# An antibody Fv against a cyanobacterial DNA-binding response regulator

The target is a DNA-binding response regulator from Cyanophyceae, possibly just one domain of it: MKSNKTQQEFYCRDLRSNQYPFHLSHREQEVLKLLVEGHSNSEMATLLHLSVSTIKTYIRSLMNKFAVEHRIQIAVFAVRHQMVE

The starting Fv, with heavy (HC) and light (LC) chains each numbered sequentially: VH: EVQLQESGPSLVKPSQTLSLTCSVTGDSVTSNEWSWIRKFPGNKLEYMGYIDDDGDTLYHPSLKSRISITRDTSKNQYYLQLNSVTTEDTATYYCARGILEYWGQGTSVTVSS VL: DIVLTQSPATLSVTPGDSVSLSCRASQSVEDFLHWYQQKSHESPRLLIKYASTRESGIPSRFSGSGSGTDFTLSINSVETEDFGMYFCQQNLGDAWTFGGGTKLEIK

Backbone model:
């Protein structure tokens, strides 16, 4: 028994990601999934019933939260940290 | 470090076009959203619009008929043009990047005869 | 347009007081709500991004909370350098908008 140390500051929405100081909204999770599947901004906008501008907003948020500068790095980050299938 | 600097006239006559330049160093104007914001007398901020990495623009609806935001990637600058100005356009104008985490120093513009 | 309503318009406090500033959106902006400080003769400065994430270099006495339509900026133990204007801003909609601001002033 050992209920400690890797407590609150290491637990986040991603159970395998105790080191991430961020939370993804439901919409951000949906965009992340579609982005990793290789969908374009226009396709994501259609699938989620959002404007392309709004999709770009979610992608910028993901880049900020993952601390990356390019769209492709969002997908690499998510796959490497097993945040998506 | 990313730095932004506004430049342009400080006095513009009514009905003319206000033209401002934002000079960017430390980043490319093709890498993010690049915004114009203004602050009116009385401490009210208005978001005017942006040009993004794809060159697409988004403008505040109240300004859509008068505003143009463009860029020159070879000079790493982006621009504001506001047509048909009135004294109500008197403000301090700022350029900013992204979710507005970097701001220029601002430039004061007076619209007066 | 998504309207952001900040209250109170003016908040008079003594250094050392803890305060809360409110920002309410006319429709959900999820967590796409950001807080800025603007002191006299300075450019605005980002304090809190995405409702609750403190920007690098911002003192820990600043914190943000809320989601959807109701947001709060908290300043724990106000310092003399904190007096000035505070603005919220949303960037989820097709037109990005600012709140009307709260002036934090010395009592």
């Amino acid at each position: 028994m050992k209920s400690n140390k890797t407590q609150q500051e290491f637990y986040c929405r991603d159970l395998r990601s105790n080191q991430y100081p961020f939370h993804l909204s439901h919409r951000e999770q949906e965009v992340l999934k579609l982005l990793v599947e290789g969908h374009s901004n226009s396709e994501m906008a259609t699938l989620l019933h959002l404007s392309v501008s709004t999709i770009k907003t979610y992608i910028r948020s993901l880049m900020n939260k993952f601390a990356v500068e390019h769209r492709i790095q969002i997908a690499v980050f998510a796959v490497r940290h097993q945040m998506v299938e | 470090e990313v730095q932004l600097q506004e430049s342009g006239p400080s006095l513009v006559k009514p009905s003319q076009t206000l033209s401002l330049t934002c000079s960017v160093t430390g980043d490319s104007v093709t890498s993010n959203e690049w915004s114009w914001i203004r602050k009116f007398p009385g401490n009210k901020l208005e978001y005017m619009g942006y040009i993004d990495d794809d060159g697409d623009t988004l403008y505040h609806p109240s300004l859509k008929s008068r505003i143009s935001i463009t860029r020159d990637t070879s000079k790493n600058q982006y621009y504001l043009q506001l047509n048909s100005v009135t004294t109500e356009d008197t403000a301090t104008y700022y350029c900013a990047r992204g979710i507005l985490e970097y701001w220029g120093q601002g430039t004061s513009v007076t619209v007066s005869s | 347009d998504i309207v952001l309503t900040q209250s109170p318009a003016t908040l008079s406090v003594t250094p050392g007081d803890s305060v809360s500033l409110s920002c309410r959106a006319s429709q959900s902006v999820e967590d796409f709500l950001h807080w800025y400080q603007q002191k006299s003769h300075e450019s605005p400065r980002l304090l809190i991004k995405y409702a609750s994430t403190r920007e690098s270099g911002i003192p820990s006495r600043f914190s943000g909370s809320g989601s959807g339509t109701d947001f709060t900026l908290s300043i724990n133990s106000v310092e003399t350098e904190d007096f000035g204007m505070y603005f919220c801003q949303q960037n989820l909609g097709d037109a990005w908008t600012f709140g009307g601001g709260t002036k934090l002033e010395i009592k």

All structures and outcomes here are computational predictions, computed from models of the interface rather than measured by experiment.

## The aromatic residues of CDR-L1 and CDR-L2

Step 1, LC Tyr50Val, is strongly disfavored by the calculation. The tyrosine, in CDR-L2, lies against Ser61 and Asn64 on a target helix, whereas the valine variant yields no reliable model of the complex. A short, branched side chain probably cannot cover the surface that the flat ring does.

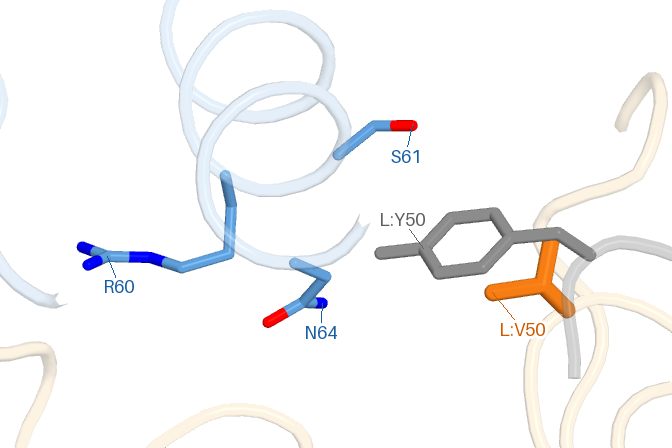
LC Tyr50Val, with the old side chain in gray, the new one in orange, and target Arg60, Ser61 and Asn64 in blue. These views use one predicted model apiece and draw its polar contacts as dashes; a bond that most other predictions lack is treated as absent in the text.

With LC Phe32Trp in step 2, the modelled interface deteriorates sharply. This CDR-L1 phenylalanine rests on target Thr57, Tyr58 and Ser61, and with tryptophan the Fv can no longer be placed with confidence. Both residues are aromatic, so the likely difficulty is fitting the larger indole into the same space.

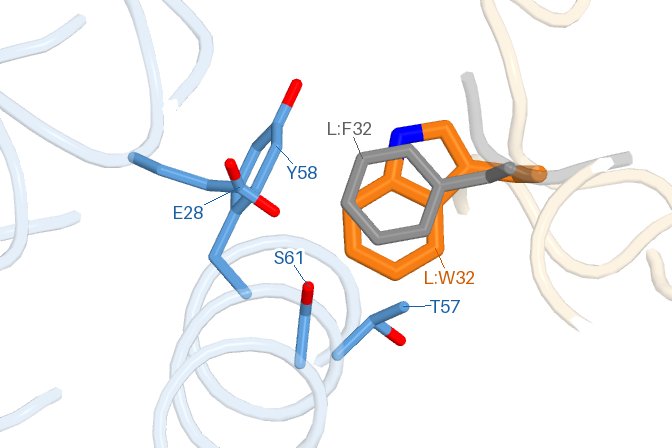
LC Phe32Trp beside target Glu28, Thr57, Tyr58 and Ser61.

Step 3 tries LC Tyr50Gln, which is also heavily disfavored. Glutamine could in principle hydrogen-bond to target Ser61 or Asn64, but no dependable binding mode emerges. Since both a small hydrophobic residue and a flexible polar one fare badly, the broad ring appears to be what matters.

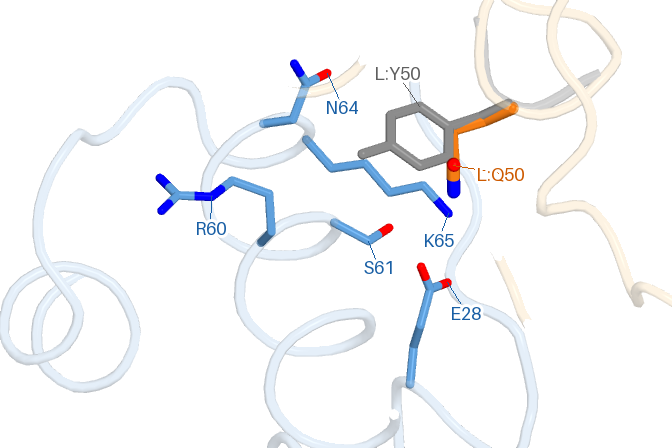
LC Tyr50Gln, overlaid on the earlier design's pose, with target Glu28, Arg60, Ser61, Asn64 and Lys65.

In step 4, LC Phe32Thr brings a large deterioration. The position of the Fv again becomes uncertain, presumably because threonine is too small to replace the ring against target Thr57, Tyr58 and Ser61. Together with step 2, this suggests a site suited to a side chain of intermediate size. The starting design remains the best design so far.

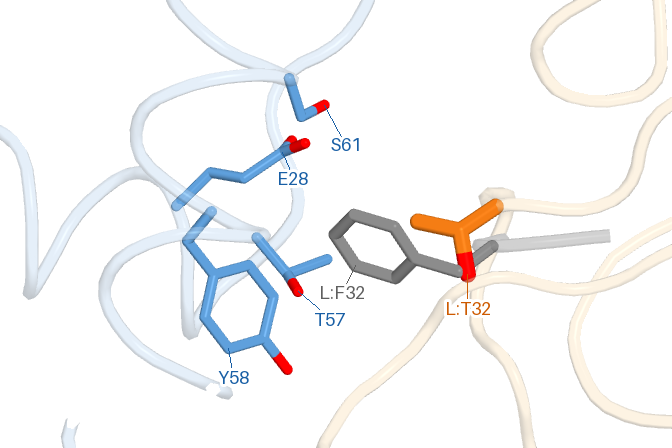
LC Phe32Thr beside target Glu28, Thr57, Tyr58 and Ser61.

## CDR-H1 and target Arg60

Step 5 makes the substitution HC Glu33Gln, and the modelled interface improves. The CDR-H1 glutamate forms a salt bridge with target Arg60. Glutamine, similar in shape but neutral, packs against the arginine instead, while HC Asp53 takes up a salt bridge to it. One reading is that this acidic part of the heavy chain can spare a charge, because a neighbor supplies it. HC Gln33 is carried forward.

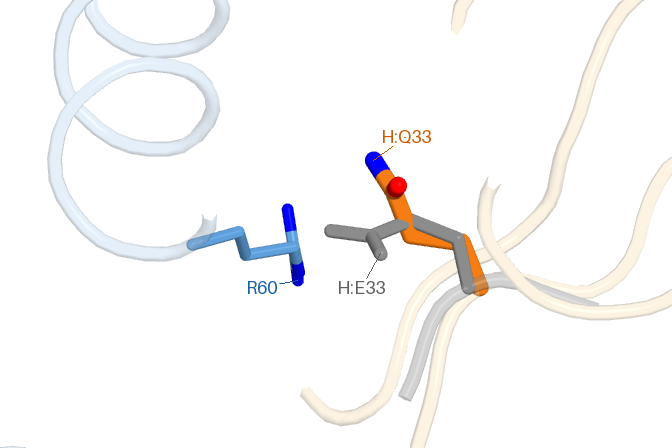
HC Glu33Gln with target Arg60.

## Acidic side chains around the interface

LC Glu55Arg, in step 6, leaves the modelled interface essentially unchanged. Neither side chain at this CDR-L2 position holds a lasting contact with the target, which may be why even a charge reversal matters little. Elsewhere, LC Lys49 gains a hydrogen bond to target Asn64 and LC Asp94 loses one to target Thr54. The substitution is not kept.

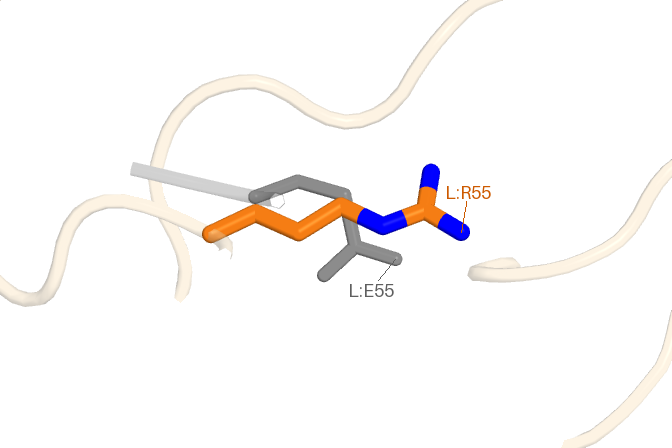
LC Glu55Arg, with no target residue near enough to be shown.

The calculation disfavors step 7, LC Glu30Asn. In the best design so far, this CDR-L1 glutamate hydrogen-bonds to target Ser25 and Tyr58 and also leans on the tyrosine. Asparagine retains only the hydrogen bond to Tyr58. Its shorter reach, its lack of charge, or both may be responsible.

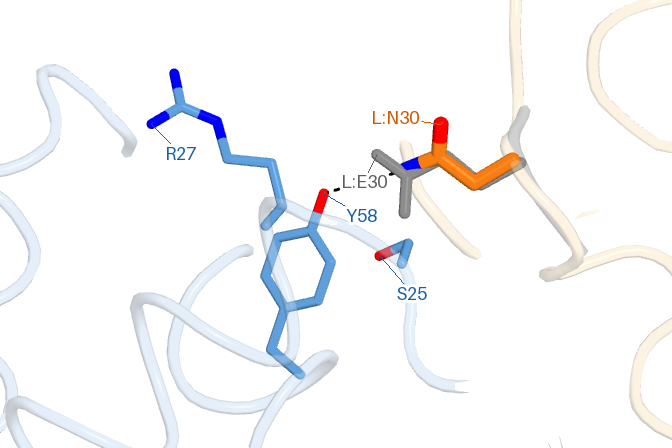
LC Glu30Asn with target Ser25, Arg27 and Tyr58.

Step 8, LC Asp94Gln, makes the modelled interface much worse. From CDR-L3, the aspartate hydrogen-bonds to target Ser51, Ser53 and Thr54, while the glutamine variant gives no trustworthy complex. A compact carboxylate is well suited to accepting bonds from clustered hydroxyl groups, and a longer, neutral amide probably cannot reproduce that arrangement.

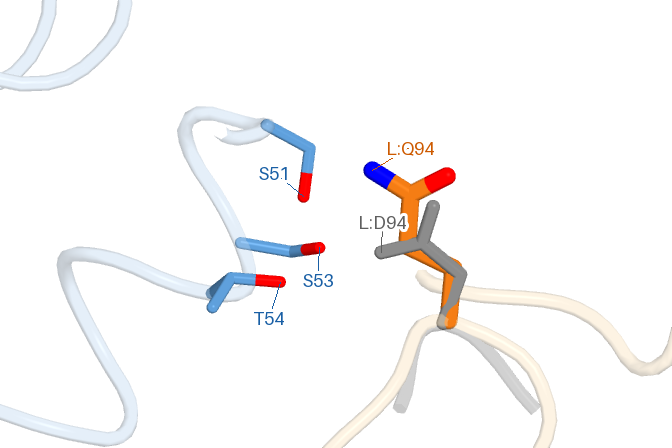
LC Asp94Gln, overlaid on the earlier design's pose, with target Ser51, Ser53 and Thr54.

HC Asp54Gly is strongly disfavored in step 9. The CDR-H2 aspartate forms a salt bridge with target Lys56, as do HC Asp52 and Asp56. Glycine makes no persistent contact, and a new hydrogen bond from HC Asn32 to target Arg60 does not make up the difference. The acidic cluster seems to need this member, although glycine may also loosen the loop.

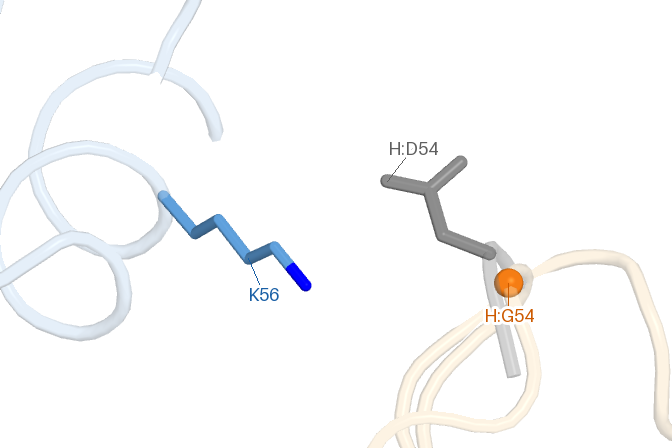
HC Asp54Gly with target Lys56.

## Leucine positions in CDR-L3 and CDR-L2

In step 10, LC Leu92Asp causes the modelled interface to deteriorate greatly. The CDR-L3 leucine packs against target Tyr58, and aspartate trades that contact for a hydrogen bond to the same residue. LC Glu30 also stops packing on Tyr58, though LC Lys49 gains a hydrogen bond to target Asn64. The tyrosine appears to benefit more from nonpolar cover than from another polar partner.

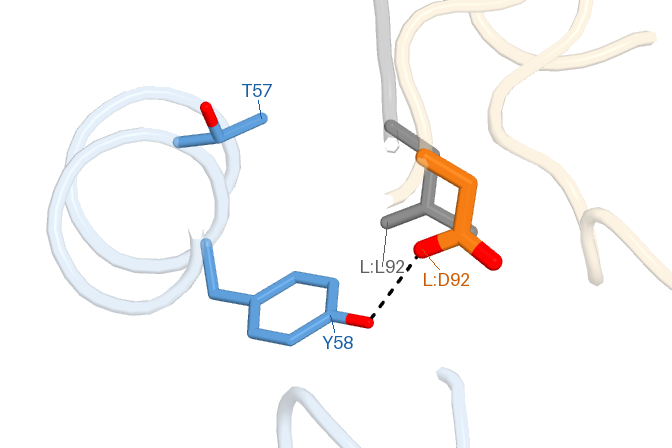
LC Leu92Asp with target Thr57 and Tyr58.

Step 11, LC Thr53Leu, is favored by the calculation. Threonine at this CDR-L2 position has no stable contact with the target, but leucine reaches Lys65. A lysine's long hydrocarbon stem offers a packing surface, which plausibly explains the gain. Other contacts shift too: HC Asn32 hydrogen-bonds to target Arg60, HC Asp53 loses its salt bridge there, and LC Asp94 lets go of target Ser51 and Ser53. LC Leu53 joins HC Gln33 in the best design so far.

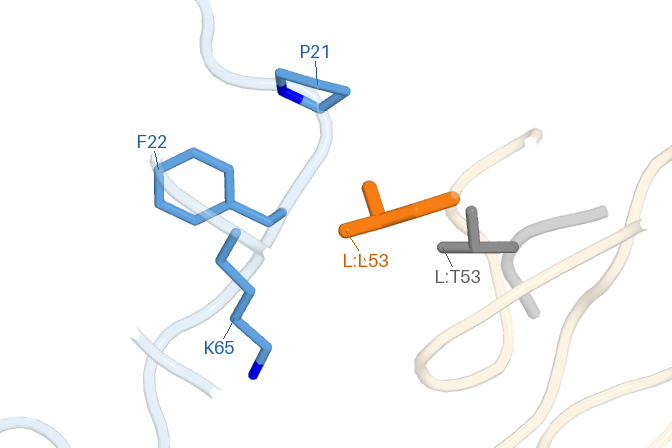
LC Thr53Leu with target Pro21, Phe22 and Lys65.

## CDR-H3 and the edge of CDR-L1

HC Glu101Asp makes no appreciable difference in step 12. This CDR-H3 residue has no sustained target contact in either form, so shortening it while keeping its charge has little to disturb. Glutamate stays.

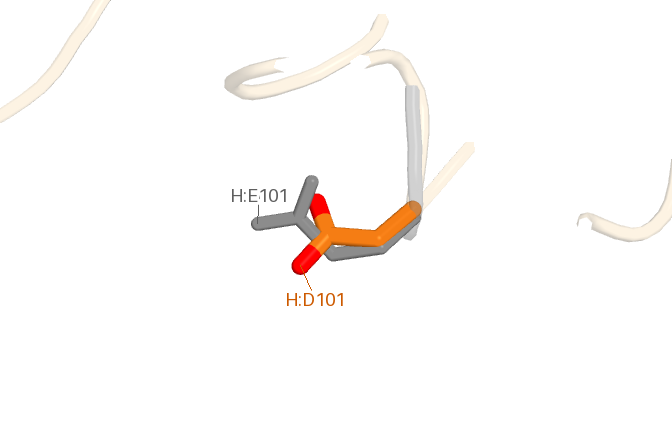
HC Glu101Asp, with no target residue within drawing range.

Step 13 reverses a charge with LC Glu30Lys, and the calculation disfavors it heavily. The glutamate hydrogen-bonds to target Tyr58, whereas the lysine variant has no convincing placement on the target. Lysine cannot accept a hydrogen bond and may be repelled by nearby target Arg27. Along with the milder loss for asparagine, this points to a preference for an acid here.

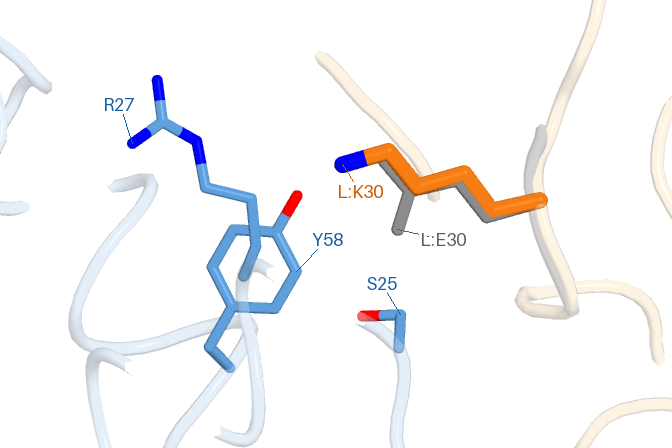
LC Glu30Lys, overlaid on the earlier design's pose, with target Ser25, Arg27 and Tyr58.

## The surface from target Lys56 to Lys65

Step 14 combines LC Phe32His + Asn91Thr + Leu92Met, and the modelled interface improves. His32 keeps a ring against target Thr57 and Tyr58, gives up the packing on Ser61, and adds a hydrogen bond to Glu28. Met92 preserves the nonpolar contact with Tyr58. In CDR-L3, Asn91 only grazes target Thr57, and Thr91 is similarly marginal to Thr57 and Arg60.

Histidine fits the size preference inferred earlier and offers a polar group as well. However, none of these substitutions is tested alone, so the gain belongs to the set, and all three are carried forward.

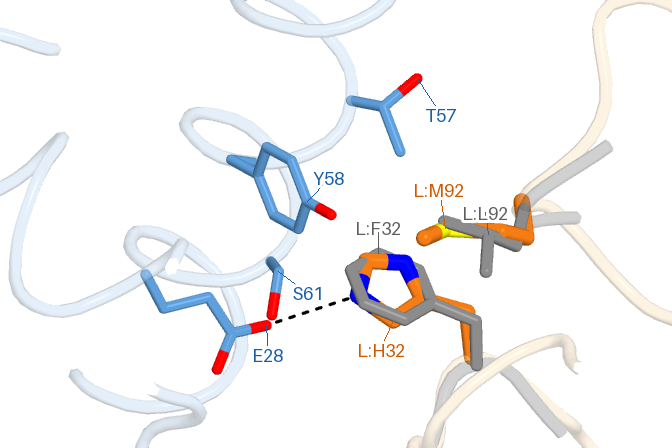
LC Phe32His and Leu92Met with target Glu28, Thr57, Tyr58 and Ser61.

With HC Ile99Leu + LC Glu30Pro + LC Lys49Gln in step 15, the modelled interface deteriorates severely. In CDR-H3, Ile99 packs on target Arg60, but leucine merely brushes Asn64. Proline at LC 30 removes an unfavorable approach to target Glu28, yet forfeits both the hydrogen bond and the packing with Tyr58. At framework position LC 49, a hydrogen bond to target Asn64 fades to a faint contact.

The losses spread, as HC Gln33 releases target Arg60 and LC His32 no longer rests on target Thr57. The earlier results at LC 30 make proline a suspect, but its share cannot be separated. The set is discarded.

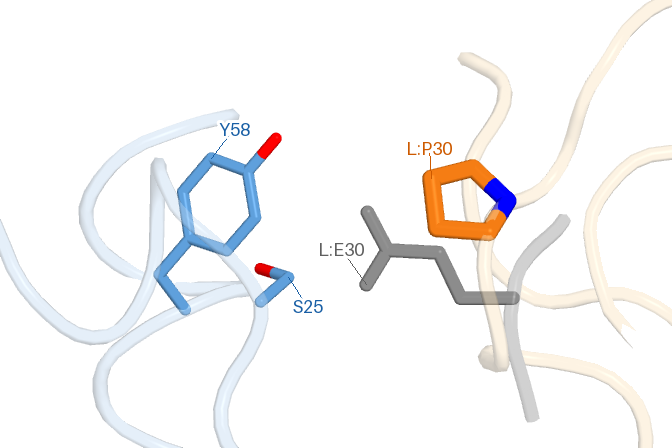
LC Glu30Pro with target Ser25 and Tyr58.

Step 16, HC Asp56Glu + LC Tyr50Leu + LC Trp96Glu, is strongly disfavored. HC Glu56 maintains the salt bridge to target Lys56. LC Leu50 still packs on target Ser61 and Lys65 but misses Asn64, which the tyrosine covers. In CDR-L3, Trp96 lies against target Arg60, and glutamate replaces this packing with a salt bridge. Meanwhile HC Ile99 gains contact with target Asn64, and LC His32 loses its hydrogen bond to target Glu28.

Removing two aromatic surfaces may cost more than the new charge pair returns, though no single substitution can be blamed. This set is also discarded.

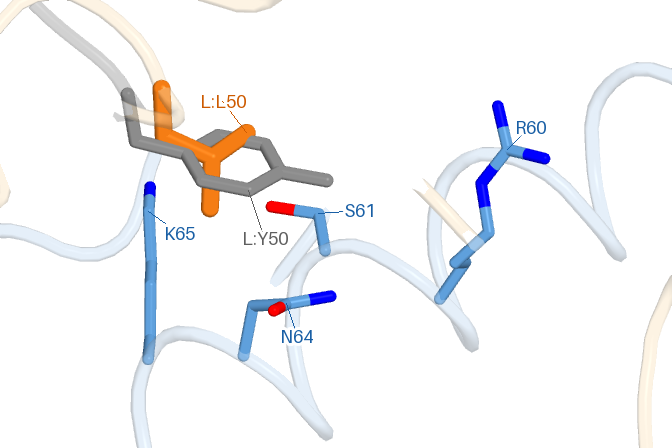
LC Tyr50Leu with target Arg60, Ser61, Asn64 and Lys65.

## The resulting complex

The best design overall is that of step 14, carrying HC Glu33Gln and LC Phe32His + Thr53Leu + Asn91Thr + Leu92Met: VH: EVQLQESGPSLVKPSQTLSLTCSVTGDSVTSNQWSWIRKFPGNKLEYMGYIDDDGDTLYHPSLKSRISITRDTSKNQYYLQLNSVTTEDTATYYCARGILEYWGQGTSVTVSS VL: DIVLTQSPATLSVTPGDSVSLSCRASQSVEDHLHWYQQKSHESPRLLIKYASLRESGIPSRFSGSGSGTDFTLSINSVETEDFGMYFCQQTMGDAWTFGGGTKLEIK

The calculation favors it by a wide margin over the start and models its interface with confidence. In this model, LC Leu53 packs on the target loop residues Pro21 and Phe22 as well as on Lys65.

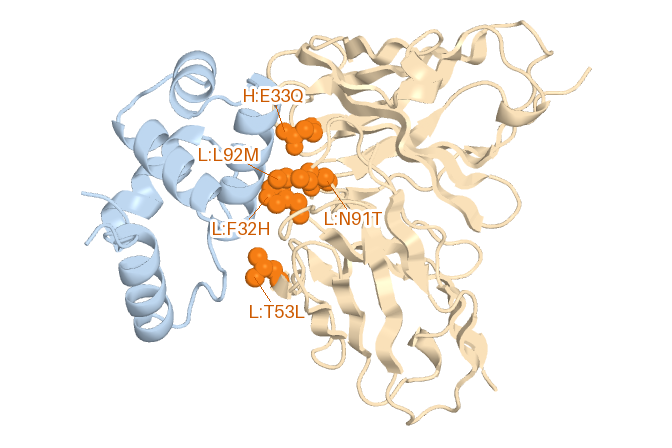
The whole final complex, with the target in pale blue, the binder in pale orange, and side chains that differ from the start as orange spheres.

## What this target wants from a binder

The predictions favor a binder that covers the target's helical surface from Lys56 to Lys65. Lys56 is best met by acids at HC 52, 54 and 56. Arg60 is served by packing from HC Ile99 and LC Trp96, with neutral glutamine preferred to glutamate at HC 33.

Around target Thr57 and Tyr58, the models favor a modest ring at LC 32, a nonpolar chain at LC 92 and glutamate at LC 30. Histidine at LC 32 can also bond to target Glu28. Toward Ser61, Asn64 and Lys65, they favor tyrosine at LC 50 and leucine at LC 53, with LC Lys49 bonding to Asn64 and LC Asp31 pairing with Lys65. LC Asp94 is worth retaining, although its hydrogen bonds do not persist in the final model.

The calculations argue against removing the ring at LC 50, placing a much larger or smaller residue at LC 32, giving up the acid at LC 30 or HC 54, and exchanging nonpolar packing on Tyr58 for a charge. Substitutions at LC 55 and HC 101, which lack lasting target contacts, bring no predicted benefit.